The target is PTS sugar transporter subunit IIB, from the Terrabacteria group.

Target sequence: MNILLACSSGMSTSLVVKKMQEAAAKRNLECKIWAVAQDKVEEEMKKADVLLIGPQMRFLKQKFETMAKEIGINMDIIKPMDYGRCDGNAILDAAIDLIKE

Starting antibody Fv, numbered sequentially along each chain: VH: QVQLQQPGAELVKPGASVKLSCKASGYTFTDYLMHWVKQRPGRGLEWIGRIFPGSGVTAYNEKFKSKATLQVDKPSSTAYMQLSSLTSEDSAVYYCARNGNERKNNLAYWGQGTTLTVSS VL: QAVVTQESALTTSPGETVTLTCRSSTGSDVTVHPVNWVQEKPDHLFTGLIGGTNSRFPGVPARFSGSLIGDKAALTITGGQTEDEAIYFCALEITGRFVFGGGTKLTVL

The predicted pose of the binder on its target:
Amino acid sequence: MNILLACSSGMSTSLVVKKMQEAAAKRNLECKIWAVAQDKVEEEMKKADVLLIGPQMRFLKQKFETMAKEIGINMDIIKPMDYGRCDGNAILDAAIDLIKE
Amino acid sequence: QVQLQQPGAELVKPGASVKLSCKASGYTFTDYLMHWVKQRPGRGLEWIGRIFPGSGVTAYNEKFKSKATLQVDKPSSTAYMQLSSLTSEDSAVYYCARNGNERKNNLAYWGQGTTLTVSS
Amino acid sequence: QAVVTQESALTTSPGETVTLTCRSSTGSDVTVHPVNWVQEKPDHLFTGLIGGTNSRFPGVPARFSGSLIGDKAALTITGGQTEDEAIYFCALEITGRFVFGGGTKLTVL
């Protein structure tokens, strides 16, 4: 599974990625999980099964929905509570559900 | 009702190129991904690539990246696949297929296929 | 690259329930990636049946259902009919790309 995260510049996304990788490892799931800044999303999402964006990028949701539609993947905003708590299990579950939708 | 119309047959010589067509009707052509699939007897199905007609954004199976070029003509609601440097290995039935919804990458609606024969 | 495997052939009778399976060489791919099922009838007549592993496309009869059984994707035909005699392909979607299985020829006697 290839899970791409996008955030505005900041360090909290690195911790979210780490927590998701730990959750995937505990489940014995093969996952590539990485994060990029907004200007790299279009290039990087071509390698992804799903796109998750941070809550701070909510007003860009329609832009990224259009991009996701062009390449046939799903995207959504990470729930603010899950992002703020860095809940790797909850965010990984949301990613898996979107991949299967 | 969604329809994808393809010519029944094409006969071409080795080394030539061919442009296969898929005319869409019954939906908004620019809103849905279009896929192309190759079928050879006893060889099953191979996914060639996809195009989003609204923007022209494409993706290809690496095996076909130097063989196939996907294009659309929005005014005629027609998708095209050009196959270059034809050999006998390119003799097959080629299908276009549309996804089932705007956001899902799936193979819901199929054309009748074009039988391509590459003959010397 | 994933290799997708299906039964070569299955036989059923009208009114019976039959299950076709689809497995990836990597074992877990069909449990986390969406699977499509398509039907091929004579004269190259392809029809999409299932997308997203378990979602029927519009107009597909309710006797067709998609599911997961262990590490396999499954197409179940409940109360099969003589017109269900066809070749059935599964297609595994990874990063917006498809890999097809070899197809299962279903005979209805």
């Amino acid at each position: 599974m290839n899970i791409l995260l996008a955030c505005s510049s900041g360090m909290s996304t690195s911790l979210v990625v780490k927590k998701m990788q730990e959750a995937a490892a505990k489940r014995n799931l093969e996952c590539k999980i990485w994060a990029v800044a907004q200007d790299k999303v279009e290039e990087e999402m071509k390698k992804a099964d799903v796109l998750l964006i941070g809550p701070q990028m909510r007003f860009l949701k329609q832009k990224f929905e259009t991009m996701a539609k062009e390449i046939g993947i799903n995207m959504d905003i990470i729930k603010p509570m899950d992002y703020g708590r860095c809940d790797g299990n909850a965010i990984l579950d949301a990613a898996i559900d979107l991949i299967k939708e | 009702q969604v329809q994808l119309q393809q010519p029944g047959a094409e006969l071409v010589k080795p080394g030539a190129s061919v442009k296969l067509s898929c005319k869409a009707s019954g939906y908004t052509f620019t809103d849905y991904l279009m896929h192309w699939v190759k079928q050879r007897p006893g060889r099953g199905l191979e996914w060639i690539g996809r195009i989003f007609p609204g923007s022209g954004v494409t993706a290809y199976n690496e095996k076909f990246k130097s063989k196939a070029t996907l294009q659309v003509d929005k005014p005629s609601s027609t998708a095209y696949m050009q196959l270059s440097s034809l050999t006998s290995e390119d003799s097959a039935v080629y299908y276009c297929a549309r996804n089932g919804n705007e956001r899902k990458n799936n193979l819901a609606y199929w054309g009748q296929g074009t039988t391509l024969t590459v003959s010397s | 690259q994933a290799v997708v495997t299906q039964e070569s052939a299955l036989t059923t009778s009208p009114g019976e329930t039959v299950t076709l399976t689809c497995r990836s060489s990597t074992g877990s791919d069909v449990t986390v990636h969406p699977v499509n099922w398509v039907q091929e009838k004579p004269d190259h007549l392809f029809t999409g049946l299932i997308g997203g592993t378990n979602s029927r496309f519009p107009g597909v009869p309710a006797r067709f259902s998609g599911s997961l059984i262990g590490d396999k994707a499954a197409l179940t035909i409940t109360g099969g009919q003589t017109e269900d005699e066809a070749i059935y392909f599964c297609a595994l979607e990874i990063t917006g790309r498809f890999v097809f299985g070899g197809g299962t020829k279903l005979t209805v006697l």

All structures and outcomes here are computed predictions, unverified by measurement.

Computationally, the candidate carrying heavy-chain Phe52Asn binds far less favorably than its parent, the starting design. In CDR-H2, the phenylalanine rests against Lys69 and Glu70 on a target helix; with asparagine, no reliable pose emerges. A small amide probably cannot replace the ring's broad surface.

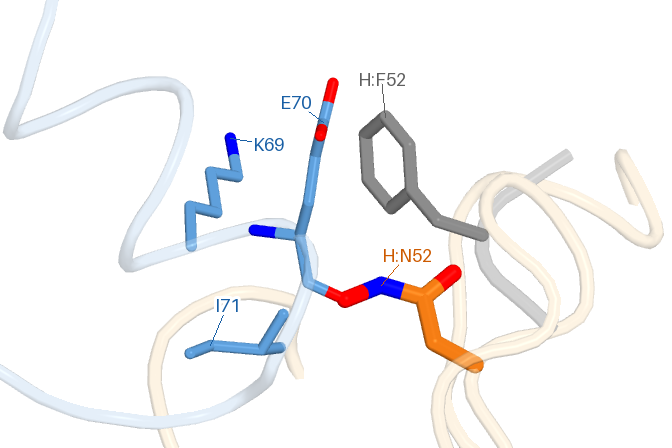
Heavy-chain Phe52Asn near target Lys69, Glu70 and Ile71, with the old side chain gray, the new one orange and target residues blue. Here and below, any dashes link polar atoms that lie close in one sampled model; the text follows the consensus of the predictions, so the two can differ.

The predicted consequence of light-chain Val32Gly is stronger binding, and this candidate becomes the parent. The CDR-L1 valine lies against target Met1, which glycine only grazes. Neighboring His33 also leaves Met1, but the heavy chain gains: Leu33 meets target Glu70, Arg103 pairs with target Glu101, and Lys104 shifts from Glu101 to target Ile73. Removing the branched side chain may let the Fv settle differently.

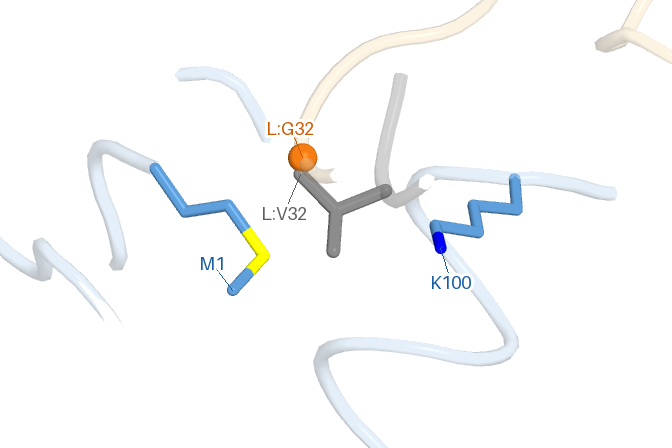
Light-chain Val32Gly with target Met1 and Lys100.

As far as modelled binding goes, heavy-chain Leu33Glu is highly detrimental. This CDR-H1 leucine contacts target Glu70, and the candidate has no convincing pose. One carboxylate beside another would plausibly repel it.

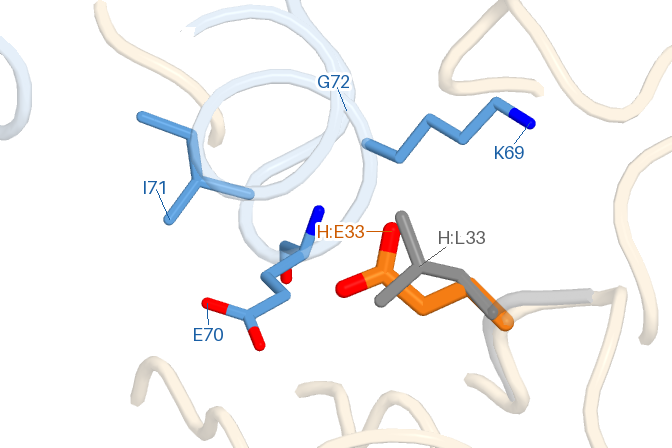
Heavy-chain Leu33Glu laid onto the parent's pose, with target Lys69 through Gly72.

Heavy-chain Ser55Lys sharply reduces predicted target engagement. The CDR-H2 serine hydrogen-bonds to target Glu70, and although lysine offers a complementary charge, the complex has no dependable pose. The position may have room only for a short donor.

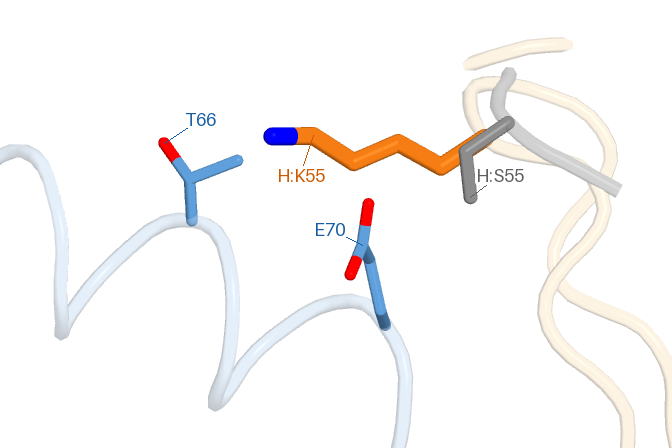
Heavy-chain Ser55Lys laid onto the parent's pose, with target Thr66 and Glu70.

The expected effect of light-chain Gly52Trp is that binding gets much weaker. The CDR-L2 glycine skims target Lys100 and Glu101, whereas tryptophan reaches target Ile99. Meanwhile heavy-chain Leu33 loses target Glu70, and heavy-chain Lys104 moves from target Ile73 and Asn74 back to Glu101. The bulky indole seems to buy its contact by displacing others.

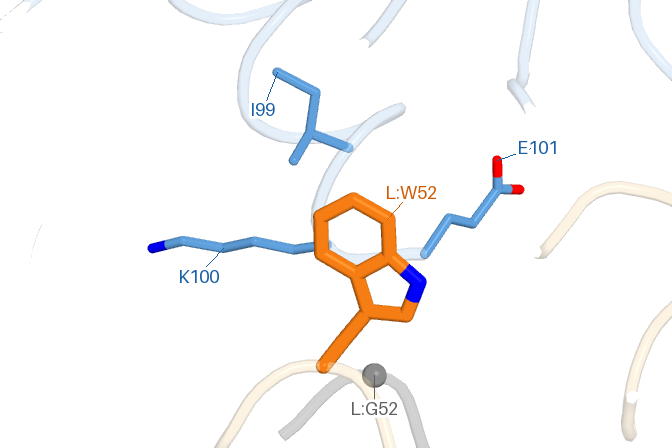
Light-chain Gly52Trp with target Ile99, Lys100 and Glu101.

Computationally, light-chain Thr95Pro binds comparably to the parent, which is retained. The CDR-L3 threonine touches target Asn2, Lys47 and Ala48 and makes a backbone hydrogen bond to Asp49. Proline gives up that bond and Asn2 but sits against target Lys47, Ala48 and Asp49. New contacts elsewhere, including a backbone bond between heavy-chain Arg103 and target Ile73, may compensate.

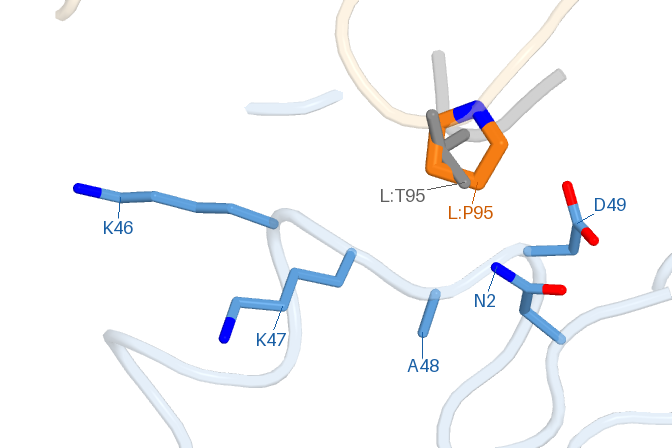
Light-chain Thr95Pro with target Asn2 and Lys46 through Asp49.

The predicted consequence of heavy-chain Glu102Val is greatly weakened binding. The CDR-H3 glutamate forms a salt bridge with target Lys69; valine still touches the lysine but cannot answer its charge, which probably matters here. The heavy-chain Leu33 and Lys104 contacts with target Glu70, Ile73 and Asn74 also go.

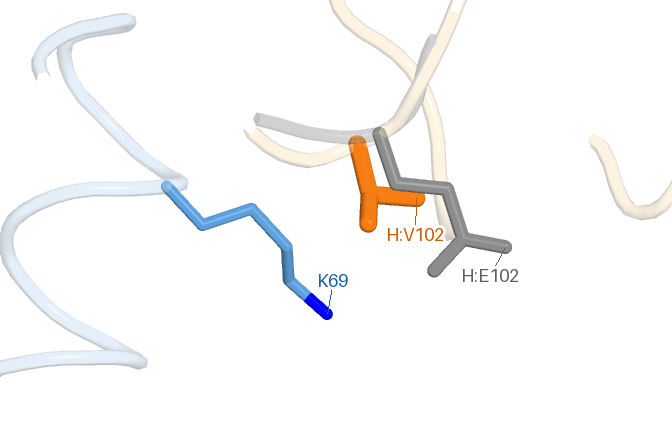
Heavy-chain Glu102Val with target Lys69.

For modelled binding, heavy-chain Arg103Leu is strongly detrimental. This CDR-H3 arginine hydrogen-bonds to target Asn74 and forms a salt bridge with the target's C-terminal Glu101. Leucine can do neither and leans on target Lys69 instead. Heavy-chain Asn105 also loses its bond to the backbone of target Ile71, suggesting that the arginine helps position the whole loop.

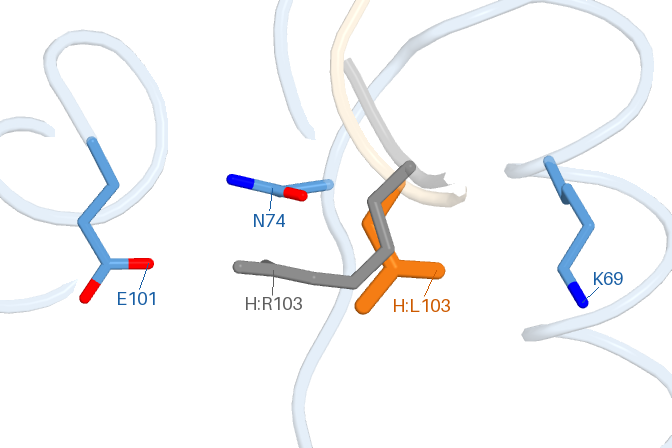
Heavy-chain Arg103Leu with target Lys69, Asn74 and Glu101.

With heavy-chain Arg103Asn, predicted engagement falls far below the parent's. Asparagine only brushes target Lys69 and Asn74, the salt bridge is gone, and heavy-chain Asn105 again loses its bond to target Ile71. Polarity alone appears insufficient without arginine's reach and charge.

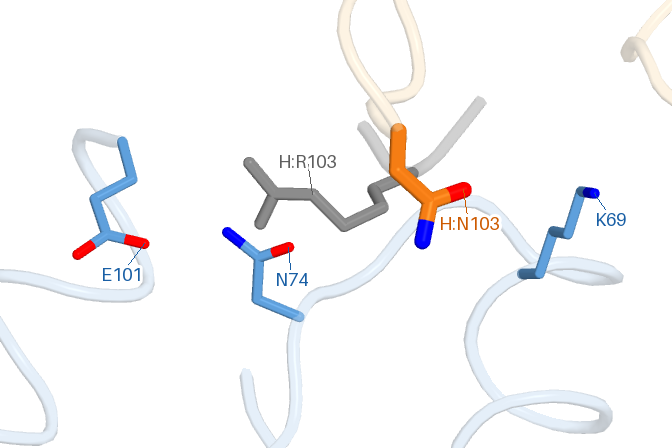
Heavy-chain Arg103Asn with target Lys69, Asn74 and Glu101.

The predicted effect of heavy-chain Asn105Phe/light-chain Thr95Ser is much weaker binding. In the parent, CDR-H3 Asn105 hydrogen-bonds to the backbone of target Ile71 and Gly72, where the helix gives way to a loop, and Thr95 lies against target Asn2, Lys47 and Ala48. The candidate finds no reliable pose. Replacing the amide with a bulky ring is a plausible cause, but neither substitution is tested alone.

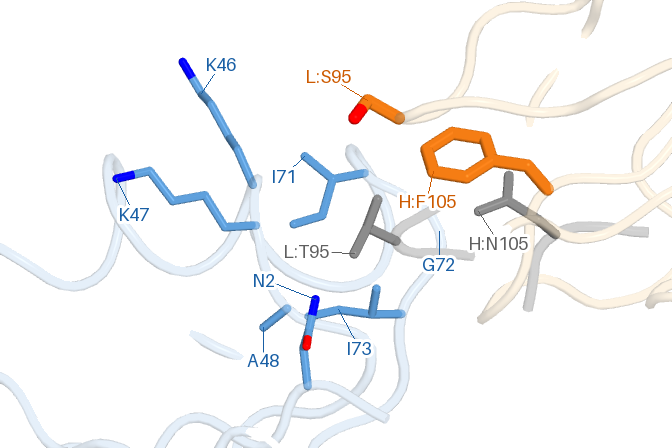
Heavy-chain Asn105Phe/light-chain Thr95Ser with target Asn2, Lys46 through Ala48, and Ile71 through Ile73.

Computationally, heavy-chain Leu33Met binds about as well as the parent and is not carried forward. Methionine trades leucine's contact with target Glu70 for one with Ile71. Set beside the glutamate result, this suggests that the position accepts nonpolar side chains of differing shape.

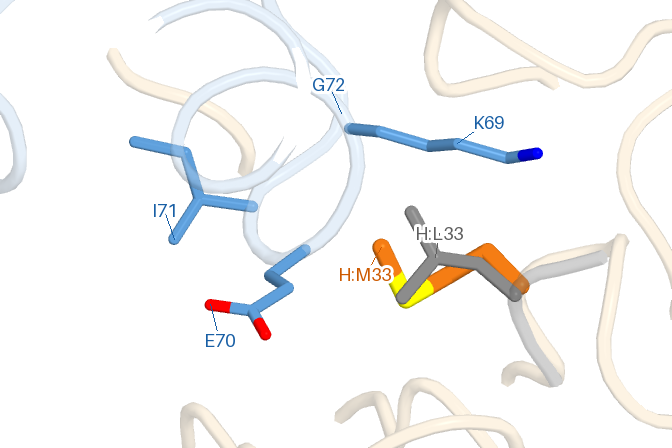
Heavy-chain Leu33Met with target Lys69 through Gly72.

The predicted consequence of heavy-chain Asp31Glu/light-chain Gly96Ala is strengthened binding, making this the new parent. In CDR-H1, the aspartate has no steady target contact, while glutamate, one methylene longer, forms a salt bridge with target Lys69. In CDR-L3, glycine grazes target Ile71, and alanine grazes both Ile71 and Ile73. Heavy-chain Leu33 also picks up target Ile71. The salt bridge is an attractive explanation, but the two contributions cannot be separated.

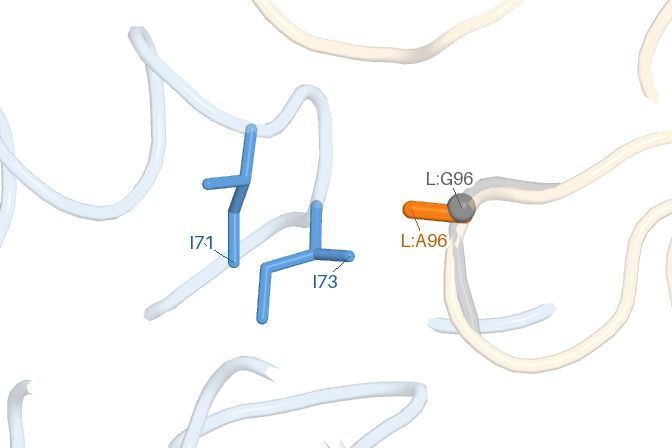
Light-chain Gly96Ala with target Ile71 and Ile73.

As far as modelled binding goes, heavy-chain Asn101Thr is detrimental. Neither residue at this CDR-H3 position holds a steady target contact, so direct interactions do not explain it. Heavy-chain Leu33 loses target Glu70 and Ile71, and heavy-chain Lys104 loses target Ile73, perhaps through a change in loop shape.

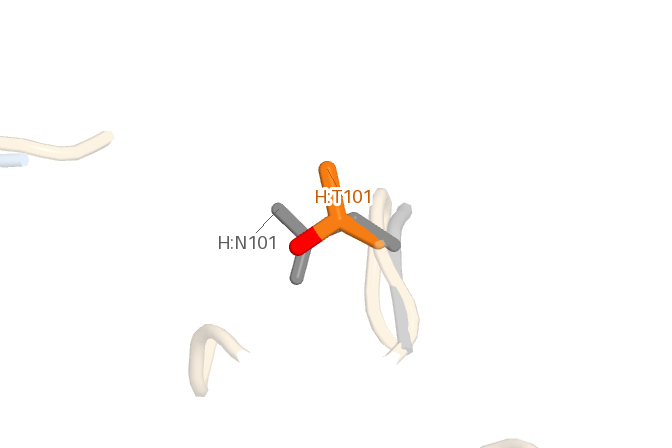
Heavy-chain Asn101Thr, with no target residue close enough to draw.

Heavy-chain Arg103Pro drastically reduces predicted engagement. Arginine's links to target Asn74 and Glu101 give way to a complex with no credible pose. Like leucine and asparagine, proline lacks the length and charge, and it may also distort the loop.

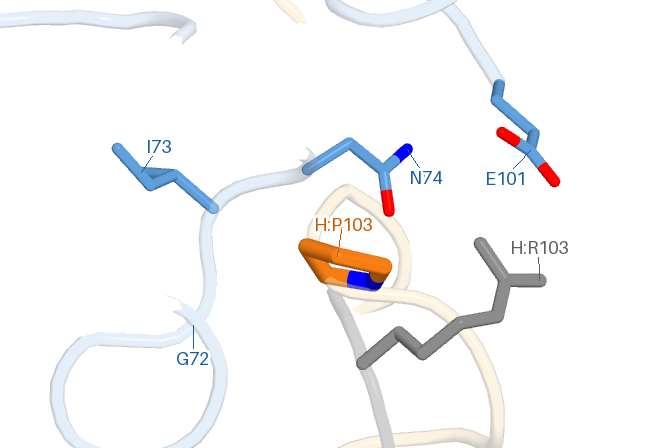
Heavy-chain Arg103Pro laid onto the parent's pose, with target Gly72 through Asn74 and Glu101.

The expected effect of heavy-chain Arg50Val is that binding gets far weaker. The CDR-H2 arginine lies against target Ile71, and with valine no dependable pose remains. Although valine might seem a natural partner for isoleucine, it is probably too short to fill the space.

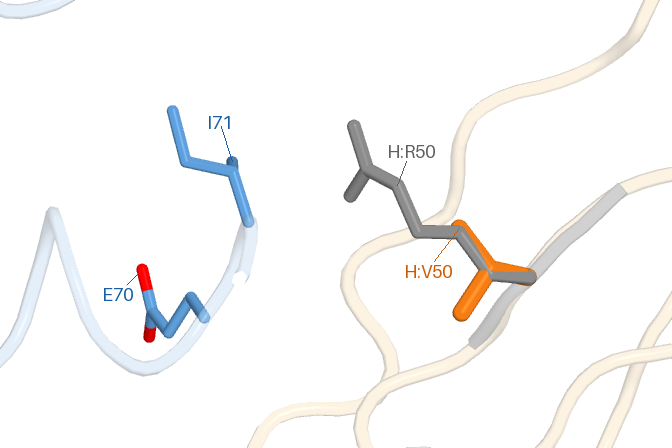
Heavy-chain Arg50Val laid onto the parent's pose, with target Glu70 and Ile71.

Computationally, heavy-chain Phe52Trp binds much less favorably than the parent. Tryptophan keeps phenylalanine's contacts with target Lys69 and Glu70, and light-chain Ala96 gains target Gly72. However, heavy-chain Glu31 loses its salt bridge, and heavy-chain Leu33 loses target Glu70 and Ile71. The larger ring apparently crowds its neighbors; with the asparagine result, this points to a narrow size preference.

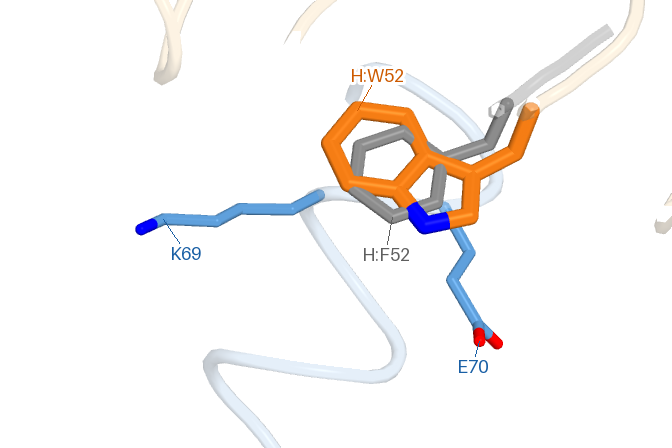
Heavy-chain Phe52Trp with target Lys69 and Glu70.

The predicted consequence of light-chain Gly32Asn is stronger binding, and the substitution is kept. Glycine only skims target Met1, Ile99 and Lys100, while asparagine rests against Met1. Valine also touched Met1, so that contact alone does not explain the gain; a polar side chain without branching next to the backbone may fit better.

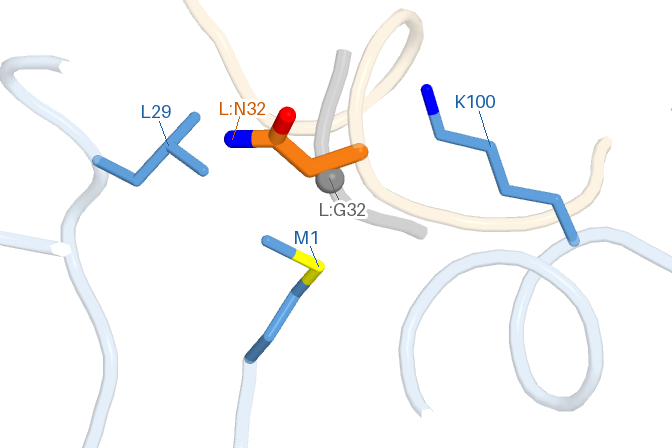
Light-chain Gly32Asn with target Met1, Leu29 and Lys100.

This candidate is the best overall, combining heavy-chain Asp31Glu with light-chain Val32Asn/Gly96Ala. It has a confidently modelled interface and is predicted to bind far better than the starting design.

Final sequence: VH: QVQLQQPGAELVKPGASVKLSCKASGYTFTEYLMHWVKQRPGRGLEWIGRIFPGSGVTAYNEKFKSKATLQVDKPSSTAYMQLSSLTSEDSAVYYCARNGNERKNNLAYWGQGTTLTVSS VL: QAVVTQESALTTSPGETVTLTCRSSTGSDVTNHPVNWVQEKPDHLFTGLIGGTNSRFPGVPARFSGSLIGDKAALTITGGQTEDEAIYFCALEITARFVFGGGTKLTVL

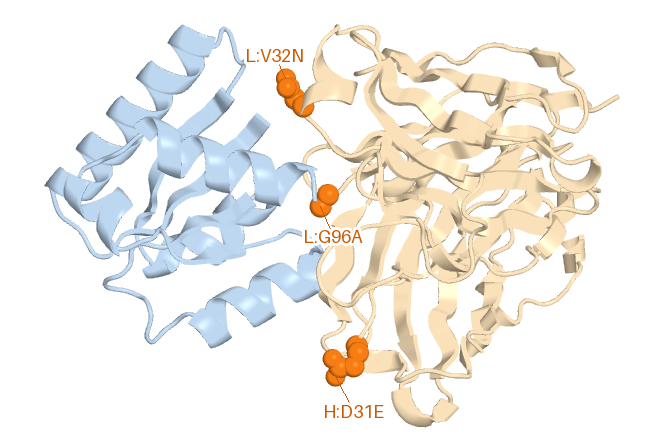
The final complex, with the target pale blue, the binder pale orange and side chains that differ from the start as orange spheres.

The predictions favor a heavy chain fitted closely around target Lys69 through Asn74. Target Lys69 takes carboxylates from heavy-chain Glu102 and Glu31. Target Glu70 and Ile71 are best met by heavy-chain Phe52, a nonpolar leucine or methionine at 33, the short donor Ser55 and the long Arg50. In CDR-H3, Arg103 links target Asn74 and Glu101, Lys104 lies along target Ile73 and Asn74, Asn105 bonds to the target backbone, and Asn101 seems to help indirectly.

On the light chain, the predictions favor asparagine at 32 against target Met1 and glycine at 52, accept threonine or proline at 95, and accommodate alanine at 96. They disfavor a negative charge at heavy-chain 33, loss of the charged side chains at heavy-chain 50, 102 or 103, and extra bulk at heavy-chain 52 and 55 or light-chain 52.